The target is a HicB-like antitoxin domain-containing protein from Rhodospirillales, possibly a single domain of the full protein, and the starting design is a nanobody of 114 residues. The structures and binding effects described here may be plausible, but all are computed and none is measured.

Target sequence: MAARYYPAILEKSSTGFGVHFPDLDGCTSAGETMEQAAANAEEALALHLSGMRKDGDRIPEPTPLDQVRADPDVTEAARILVRADLPAGRCAST

Starting nanobody: QVQLVESGGGLVQAEGSLRLSCLVSGDISRYNYMGWYRQAPGKQREFVARILASGFTRYADSVRGRFTISKDNSKKTLYLQMGSLQPEDTAVYYCRLKGSNSYWGQGTQVTVSS

The two are predicted to dock like this:
Amino acid sequence: MAARYYPAILEKSSTGFGVHFPDLDGCTSAGETMEQAAANAEEALALHLSGMRKDGDRIPEPTPLDQVRADPDVTEAARILVRADLPAGRCAST
Amino acid sequence: QVQLVESGGGLVQAEGSLRLSCLVSGDISRYNYMGWYRQAPGKQREFVARILASGFTRYADSVRGRFTISKDNSKKTLYLQMGSLQPEDTAVYYCRLKGSNSYWGQGTQVTVSS
Repeated sequence: MAARYYPAILEKSSTGFGVHFPDLDGCTSAGETMEQAAANAEEALALHLSGMRKDGDRIPEPTPLDQVRADPDVTEAARILVRADLPAGRCAST
Repeated sequence: QVQLVESGGGLVQAEGSLRLSCLVSGDISRYNYMGWYRQAPGKQREFVARILASGFTRYADSVRGRFTISKDNSKKTLYLQMGSLQPEDTAVYYCRLKGSNSYWGQGTQVTVSS
């Protein structure tokens, strides 16, 4: 397993925080608090990447957090890094 | 390329209601968020409402409680139910899809008469 850290954007509303991943179309979550939204985002990320691998989709590389471009139409409450564990290539078998 | 077609705009009296629709040519579940924006004459385009793929919604303060954003993935359609309309809501309304790319509709005119 190799860890990757994907940037996620939190947006506050009256019902809590929404989360989306700029690198991963359709990967979103939400939570009532910022901490719950971050925990839910970890689960959402893992499930989304698992689905992409099952479908044979290419997994995008994470954009470094400081290179994520802002969407001027979104007021960001926070930017966070969310860890995902991905299968590493086999090194000992060669 | 994804195409977005808004409909449902028109002329309505103050306190009236309209429902805007945005028909999308592709699968809307593949986008991080989608939303509605508006631009009144002589003003900058402003955010109205956003819905994430998960169903999480956010509204501009000026429309919260009066407007409802929703989507129907099976019909590939984004909706904006607008209630208690006021003359200040008069604008061209645009739908947007955002993922890795951003796509905009051509807009639909909403005019609220006093």

Residues are numbered sequentially along each chain, not by an antibody scheme. The nanobody lies across the target's strands at Glu11 to Ser13, Gly16 to His20 and Thr28 to Ala30, and reaches the acidic loops around Asp25 and Asp71. Its CDR2 covers the strands, with Leu52, Ala53 and Ser54 at the target's Thr28, Phe56 over Gly18, and Arg50 and Arg58 paired with Glu11. From CDR1, Asn32 and Tyr33 meet the target's His20. From CDR3, Arg96 forms salt bridges with Asp71 and Asp73, and Ser100 hydrogen-bonds to Asp25.

Each mutant is made from the best design so far, called the reference, and compared with it.

## Arg30Lys in CDR1

Honestly, the Arg30Lys mutant looks like a wash in the prediction. The binder's Arg30 only grazes the target's Asp25 and Gly26, and lysine does the same. Exchanging one long, positive side chain for another at the rim changes little, and the starting design remains the reference.

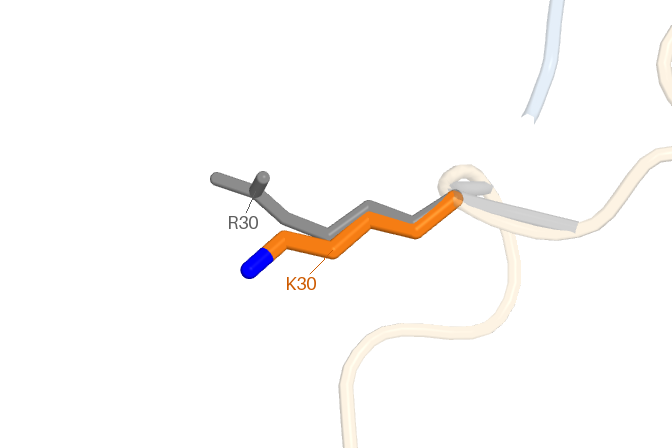
Arg30Lys, with the old side chain in gray and the new one in orange; target residues, blue in the close-ups, are too distant to be drawn here. Each close-up shows one of several predicted models, with close polar atoms joined by dashes; the text counts only contacts that most of the models share.

## Phe56Ser in CDR2

Per the model, Phe56Ser probably impairs recognition of the target severely. The binder's Phe56 rests on the target's Ser13, Gly16, Phe17, Gly18 and Ala30, where the glycines leave a shallow surface suited to a flat ring. With serine, the model cannot place the nanobody reliably, presumably because so small a side chain leaves that surface uncovered. Phe56 stays.

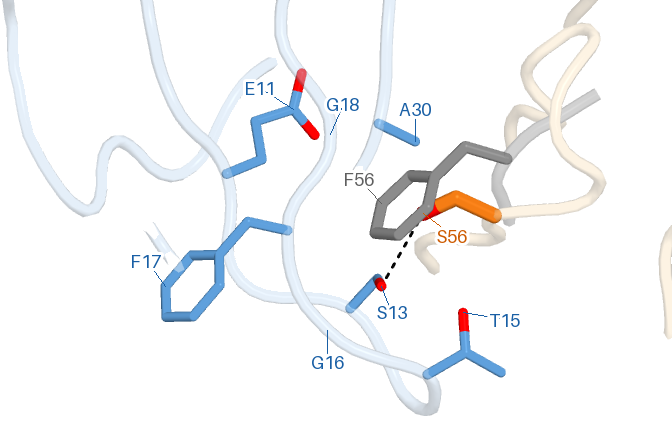
Phe56Ser, with the target's Glu11, Ser13, Thr15 to Gly18 and Ala30.

## Phe56Gln in CDR2

With Phe56Gln, the resulting binder is predicted to be far looser than the reference. Again no trustworthy complex emerges. Glutamine has more reach than serine, but it is flexible and polar, and likely cannot replace the broad face that phenylalanine lays over the target's Gly18. The edit is dropped.

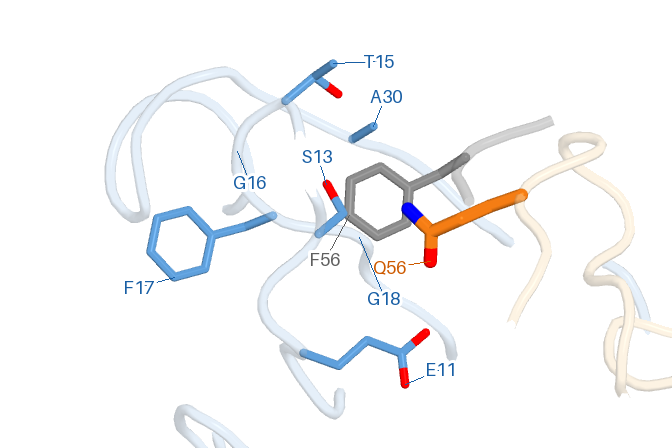
Phe56Gln, with the target's Glu11, Ser13, Thr15 to Gly18 and Ala30.

## Ser54Arg in CDR2

What Ser54Arg does, basically, is reduce predicted binding. The binder's Ser54 hydrogen-bonds to the target's Thr28 through both backbone and side chain. Arginine keeps the backbone bond and directs its side-chain bond to the backbone of Thr28. Meanwhile the binder's Ala53 loses touch with Gly26, and Arg58 with Ser13, suggesting that the long, positive side chain unsettles the loop. Ser54 is retained.

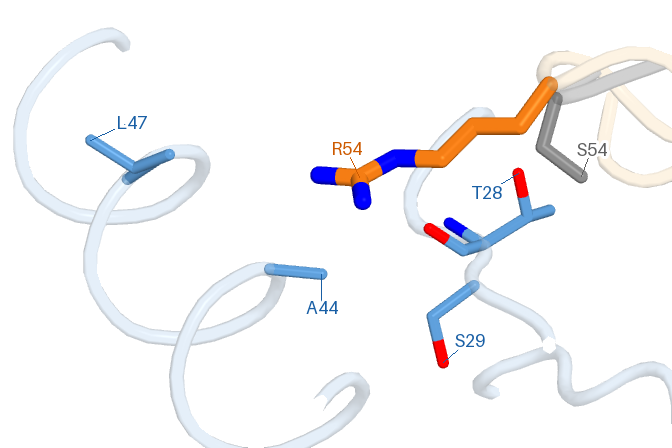
Ser54Arg, with the target's Thr28, Ser29, Ala44 and Leu47.

## Phe56Trp in CDR2

The Phe56Trp mutant looks like an improvement in the model. Tryptophan keeps phenylalanine's contacts with the target's Ser13, Phe17, Gly18 and Ala30, gives up Gly16, and extends to Glu11 and Lys12. The larger ring system probably covers the shallow strand surface more fully. This mutant becomes the reference.

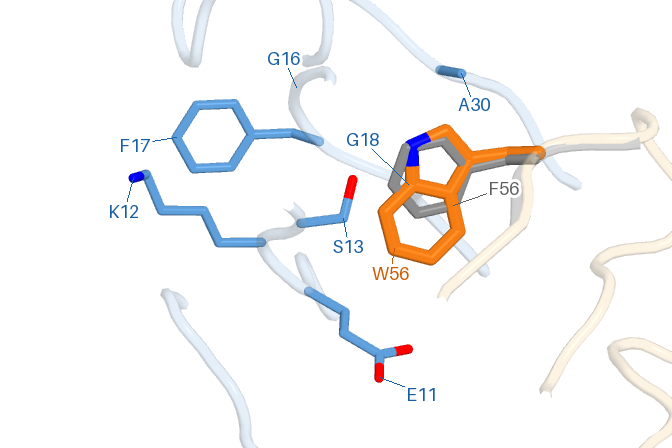
Phe56Trp, with the target's Glu11 to Ser13, Gly16 to Gly18 and Ala30.

## Tyr33His in CDR1

According to the model, Tyr33His probably does serious harm to recognition. The binder's Tyr33 lies against the target's His20 and Val74 and hydrogen-bonds to Asp71. Histidine contacts and hydrogen-bonds to His20 but appears too short to reach the other partners. The binder's Arg50 also loses Val74, and Leu52 loses Val19. The reference keeps Tyr33.

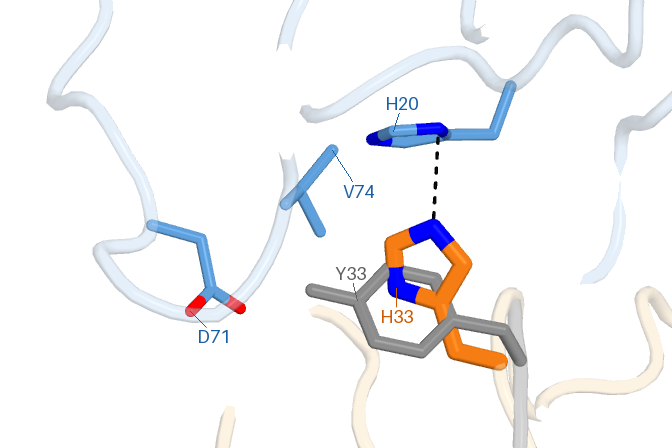
Tyr33His, with the target's His20, Asp71 and Val74.

## Ser100Asp in CDR3

The Ser100Asp mutant is expected to hold the target more loosely than the reference. The binder's Ser100 hydrogen-bonds to the target's Asp25 through its backbone and its hydroxyl, whereas aspartate keeps only the backbone bond. Replacing a donor with a negative charge beside another carboxylate is the likely cost, and the edit is discarded.

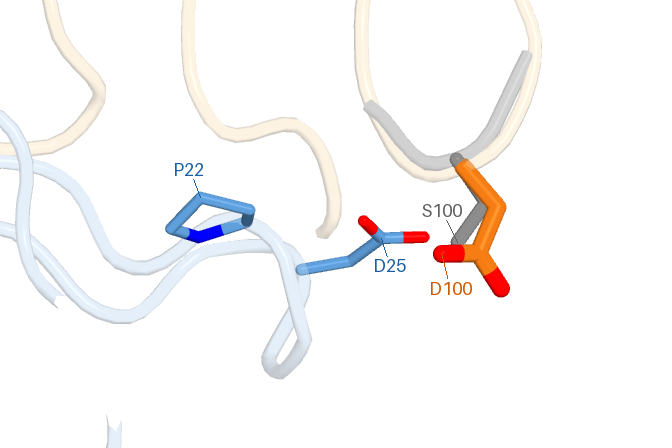
Ser100Asp, with the target's Pro22 and Asp25.

## Arg58Trp in CDR2

What Arg58Trp does is cut predicted binding sharply. In the reference, the binder's Arg58 forms a salt bridge with the target's Glu11 and leans on Ser13. The mutant has no dependable docked arrangement. A bulky, rigid ring may fit poorly at this polar spot close to the binder's Trp56, though no contacts are available to confirm that. The reference is unchanged.

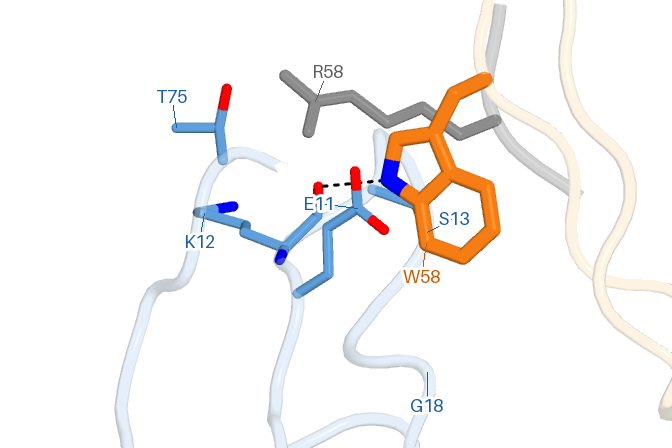
Arg58Trp, with the target's Glu11 to Ser13, Gly18 and Thr75.

## Arg58Asn in CDR2

Honestly, the Arg58Asn mutant looks like a step forward in the prediction. Asparagine trades the salt bridge for hydrogen bonds to the target's Glu11 and the backbone of Lys12, while still touching Ser13. Elsewhere, the binder's framework gains a salt bridge from Arg45 to Asp73 and a hydrogen bond from Arg64 to Ser14. A compact polar group seems to suit this strand edge better than a long or bulky one, and may let the framework settle closer. The new reference carries Phe56Trp + Arg58Asn.

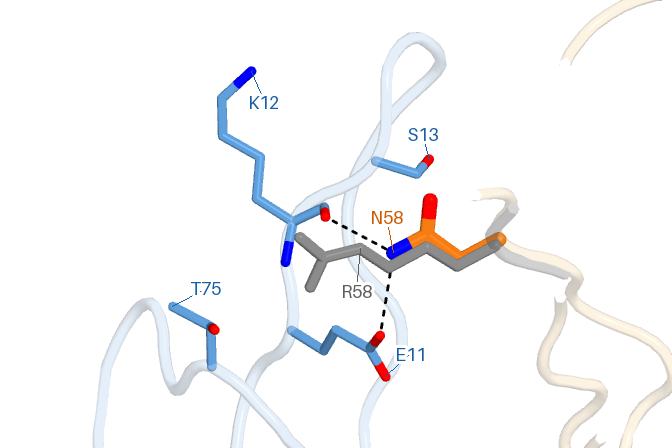
Arg58Asn, with the target's Glu11 to Ser13 and Thr75.

## Arg50Tyr in CDR2

Per the model, Arg50Tyr probably impairs recognition badly. The binder's Arg50 ties separate parts of the target together, forming a salt bridge with Glu11, lying against Val74 and hydrogen-bonding to the backbone of Asp73. With tyrosine, no binding mode is convincing. A neutral, rigid ring presumably cannot do the same job, so Arg50 stays.

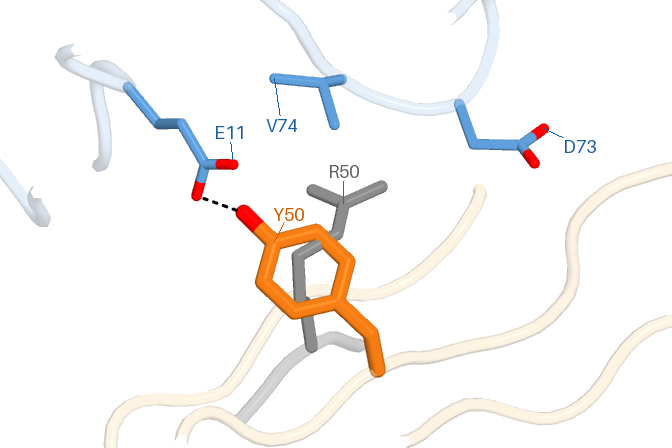
Arg50Tyr, with the target's Glu11, Asp73 and Val74.

## Tyr33Asn in CDR1

Tyr33Asn gives a binder computed to be much looser than the reference. The model finds no reliable placement for it. Asparagine can form hydrogen bonds, but it lacks both the ring that meets the target's His20 and Val74 and the length to reach Asp71. As with histidine, a shorter side chain seems inadequate, and the edit is rejected.

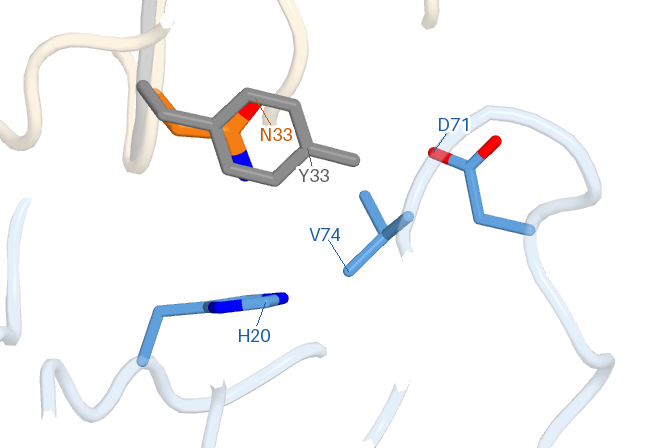
Tyr33Asn, with the target's His20, Asp71 and Val74.

## Trp56Tyr in CDR2

What Trp56Tyr does, basically, is lower predicted binding by a wide margin. Tyrosine still covers the target's Ser13, Phe17, Gly18 and Ala30, and adds hydrogen bonds to Ser13 and the backbone of Gly16 and Phe17. However, it gives up tryptophan's contacts with Glu11 and Lys12, and the binder's Arg45 loses its salt bridge to Asp73. Broad coverage apparently matters more here than added polar bonds. Trp56 is kept.

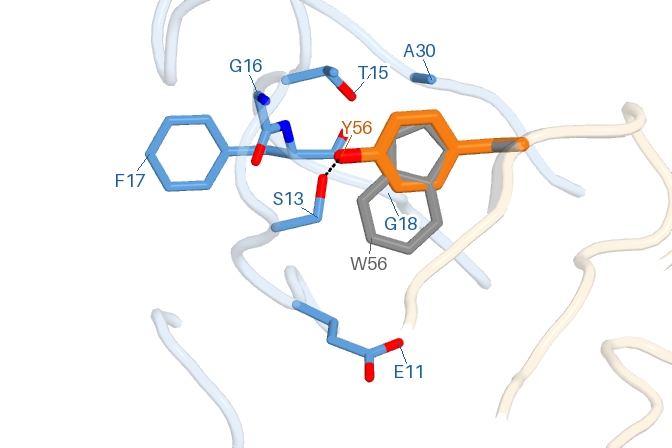
Trp56Tyr, with the target's Glu11, Ser13, Thr15 to Gly18 and Ala30.

## Gly99Tyr in CDR3

The Gly99Tyr mutant looks like a large step backward in the model. The binder's Gly99 only brushes the target's Asp25. Tyrosine makes firmer contact there, and the binder's Tyr31 gains a backbone hydrogen bond with Gly26. But the binder's Ala53 loses Gly26, Ser54 no longer nestles against Thr28, and Arg96 loses its salt bridge to Asp73. The added bulk, or the loss of glycine's flexibility, may shift the whole nanobody. Gly99 remains.

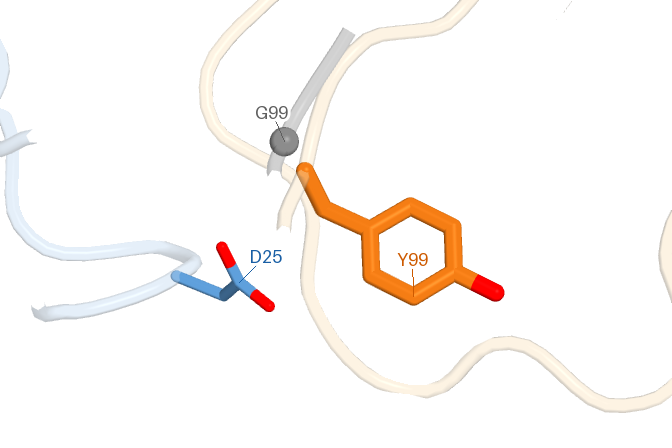
Gly99Tyr, with the target's Asp25.

## Ser54Glu in CDR2

By the model's account, Ser54Glu probably enhances recognition of the target. Glutamate preserves serine's backbone and side-chain hydrogen bonds to the target's Thr28 and extends along the strand to Ser29. That added contact may explain the gain. Length alone does not, since arginine fared worse than serine, so charge or hydrogen-bond geometry likely matters too. The reference now carries Ser54Glu + Phe56Trp + Arg58Asn.

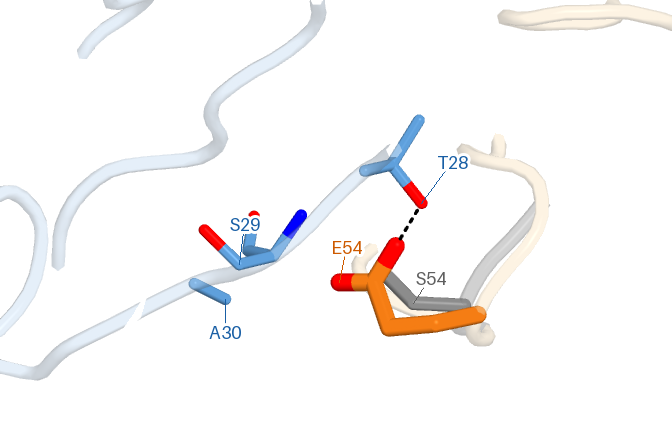
Ser54Glu, with the target's Thr28, Ser29 and Ala30.

## Arg30His in CDR1

With Arg30His, the binder is predicted to be about as tight as the reference. Histidine, like arginine and lysine, merely skims the target's Asp25 and Gly26. This position seems too peripheral for these changes of shape or charge to register, and the reference stands.

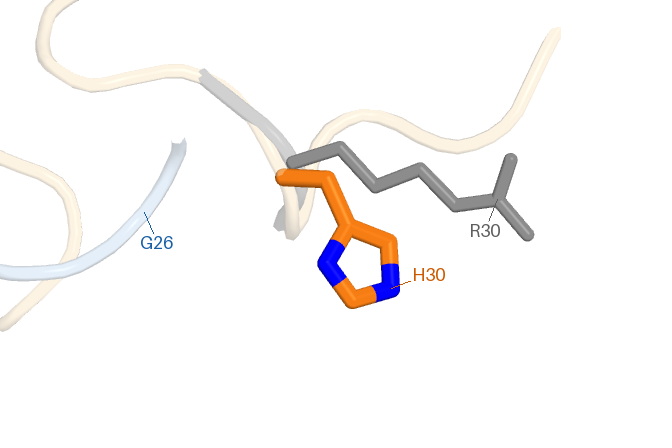
Arg30His, with the target's Gly26.

## Arg50Leu in CDR2

What Arg50Leu does is weaken predicted binding greatly. Leucine hardly reaches the target's Glu11 and loses arginine's salt bridge, along with its hold on Asp73 and Val74. The binder's Trp104 picks up contact with Asp73, but Leu52 loses Val19, Ala53 loses Thr28, and Asn58 loses its hydrogen bond to Glu11. Together with the tyrosine result, this suggests that arginine's charge and reach help seat the rest of CDR2. The edit is not kept.

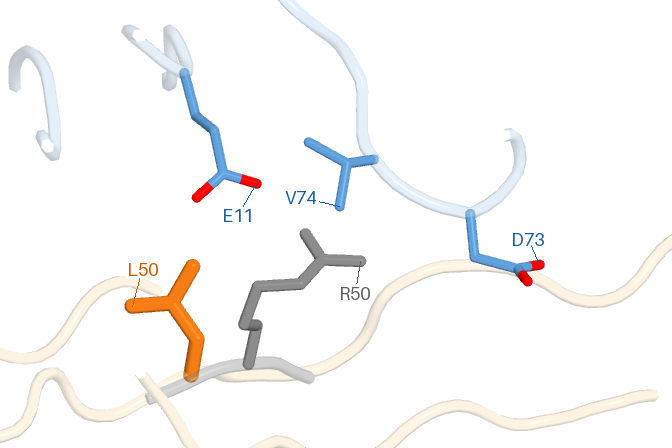
Arg50Leu, with the target's Glu11, Asp73 and Val74.

## The resulting design

The best design overall carries Ser54Glu + Phe56Trp + Arg58Asn, all in CDR2. It is predicted to bind far better than the start, with a confidently modelled interface.

Final sequence: QVQLVESGGGLVQAEGSLRLSCLVSGDISRYNYMGWYRQAPGKQREFVARILAEGWTNYADSVRGRFTISKDNSKKTLYLQMGSLQPEDTAVYYCRLKGSNSYWGQGTQVTVSS

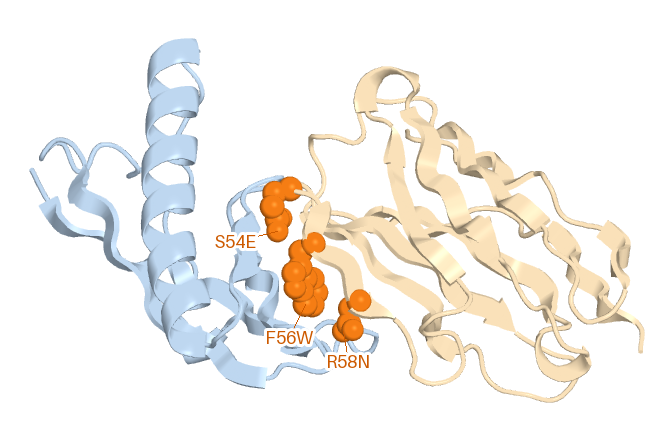
The whole final complex, with the target in pale blue, the binder in pale orange and the side chains that differ from the start as orange spheres.

## What this target wants

On the target's strands, the predictions favor a broad, largely nonpolar ring at binder position 56 to cover Gly18 and its neighbors, with tryptophan the best of those tried. They favor a compact polar asparagine at 58, facing Glu11 and the Lys12 backbone, and glutamate at 54, along Thr28 and Ser29.

Toward the acidic loops, they favor keeping the binder's Arg50 to link Glu11 with Asp73 and Val74, Tyr33 to span from His20 to Asp71, and Ser100 to donate a hydrogen bond to Asp25. The binder's Asn32, Tyr37, Arg45, Leu52, Ala53, Arg64 and Arg96 also contact the target in the final model, but their alternatives are untested. Position 30 accepts lysine or histidine with no predicted benefit.

The predictions argue against serine, glutamine or tyrosine at 56, shorter side chains at 33, neutral replacements for Arg50, arginine at 54, an acid at 100, and bulky rings at 58 or 99. They favor a new contact when the surrounding ones survive, and count against a local gain that costs contacts elsewhere on the target.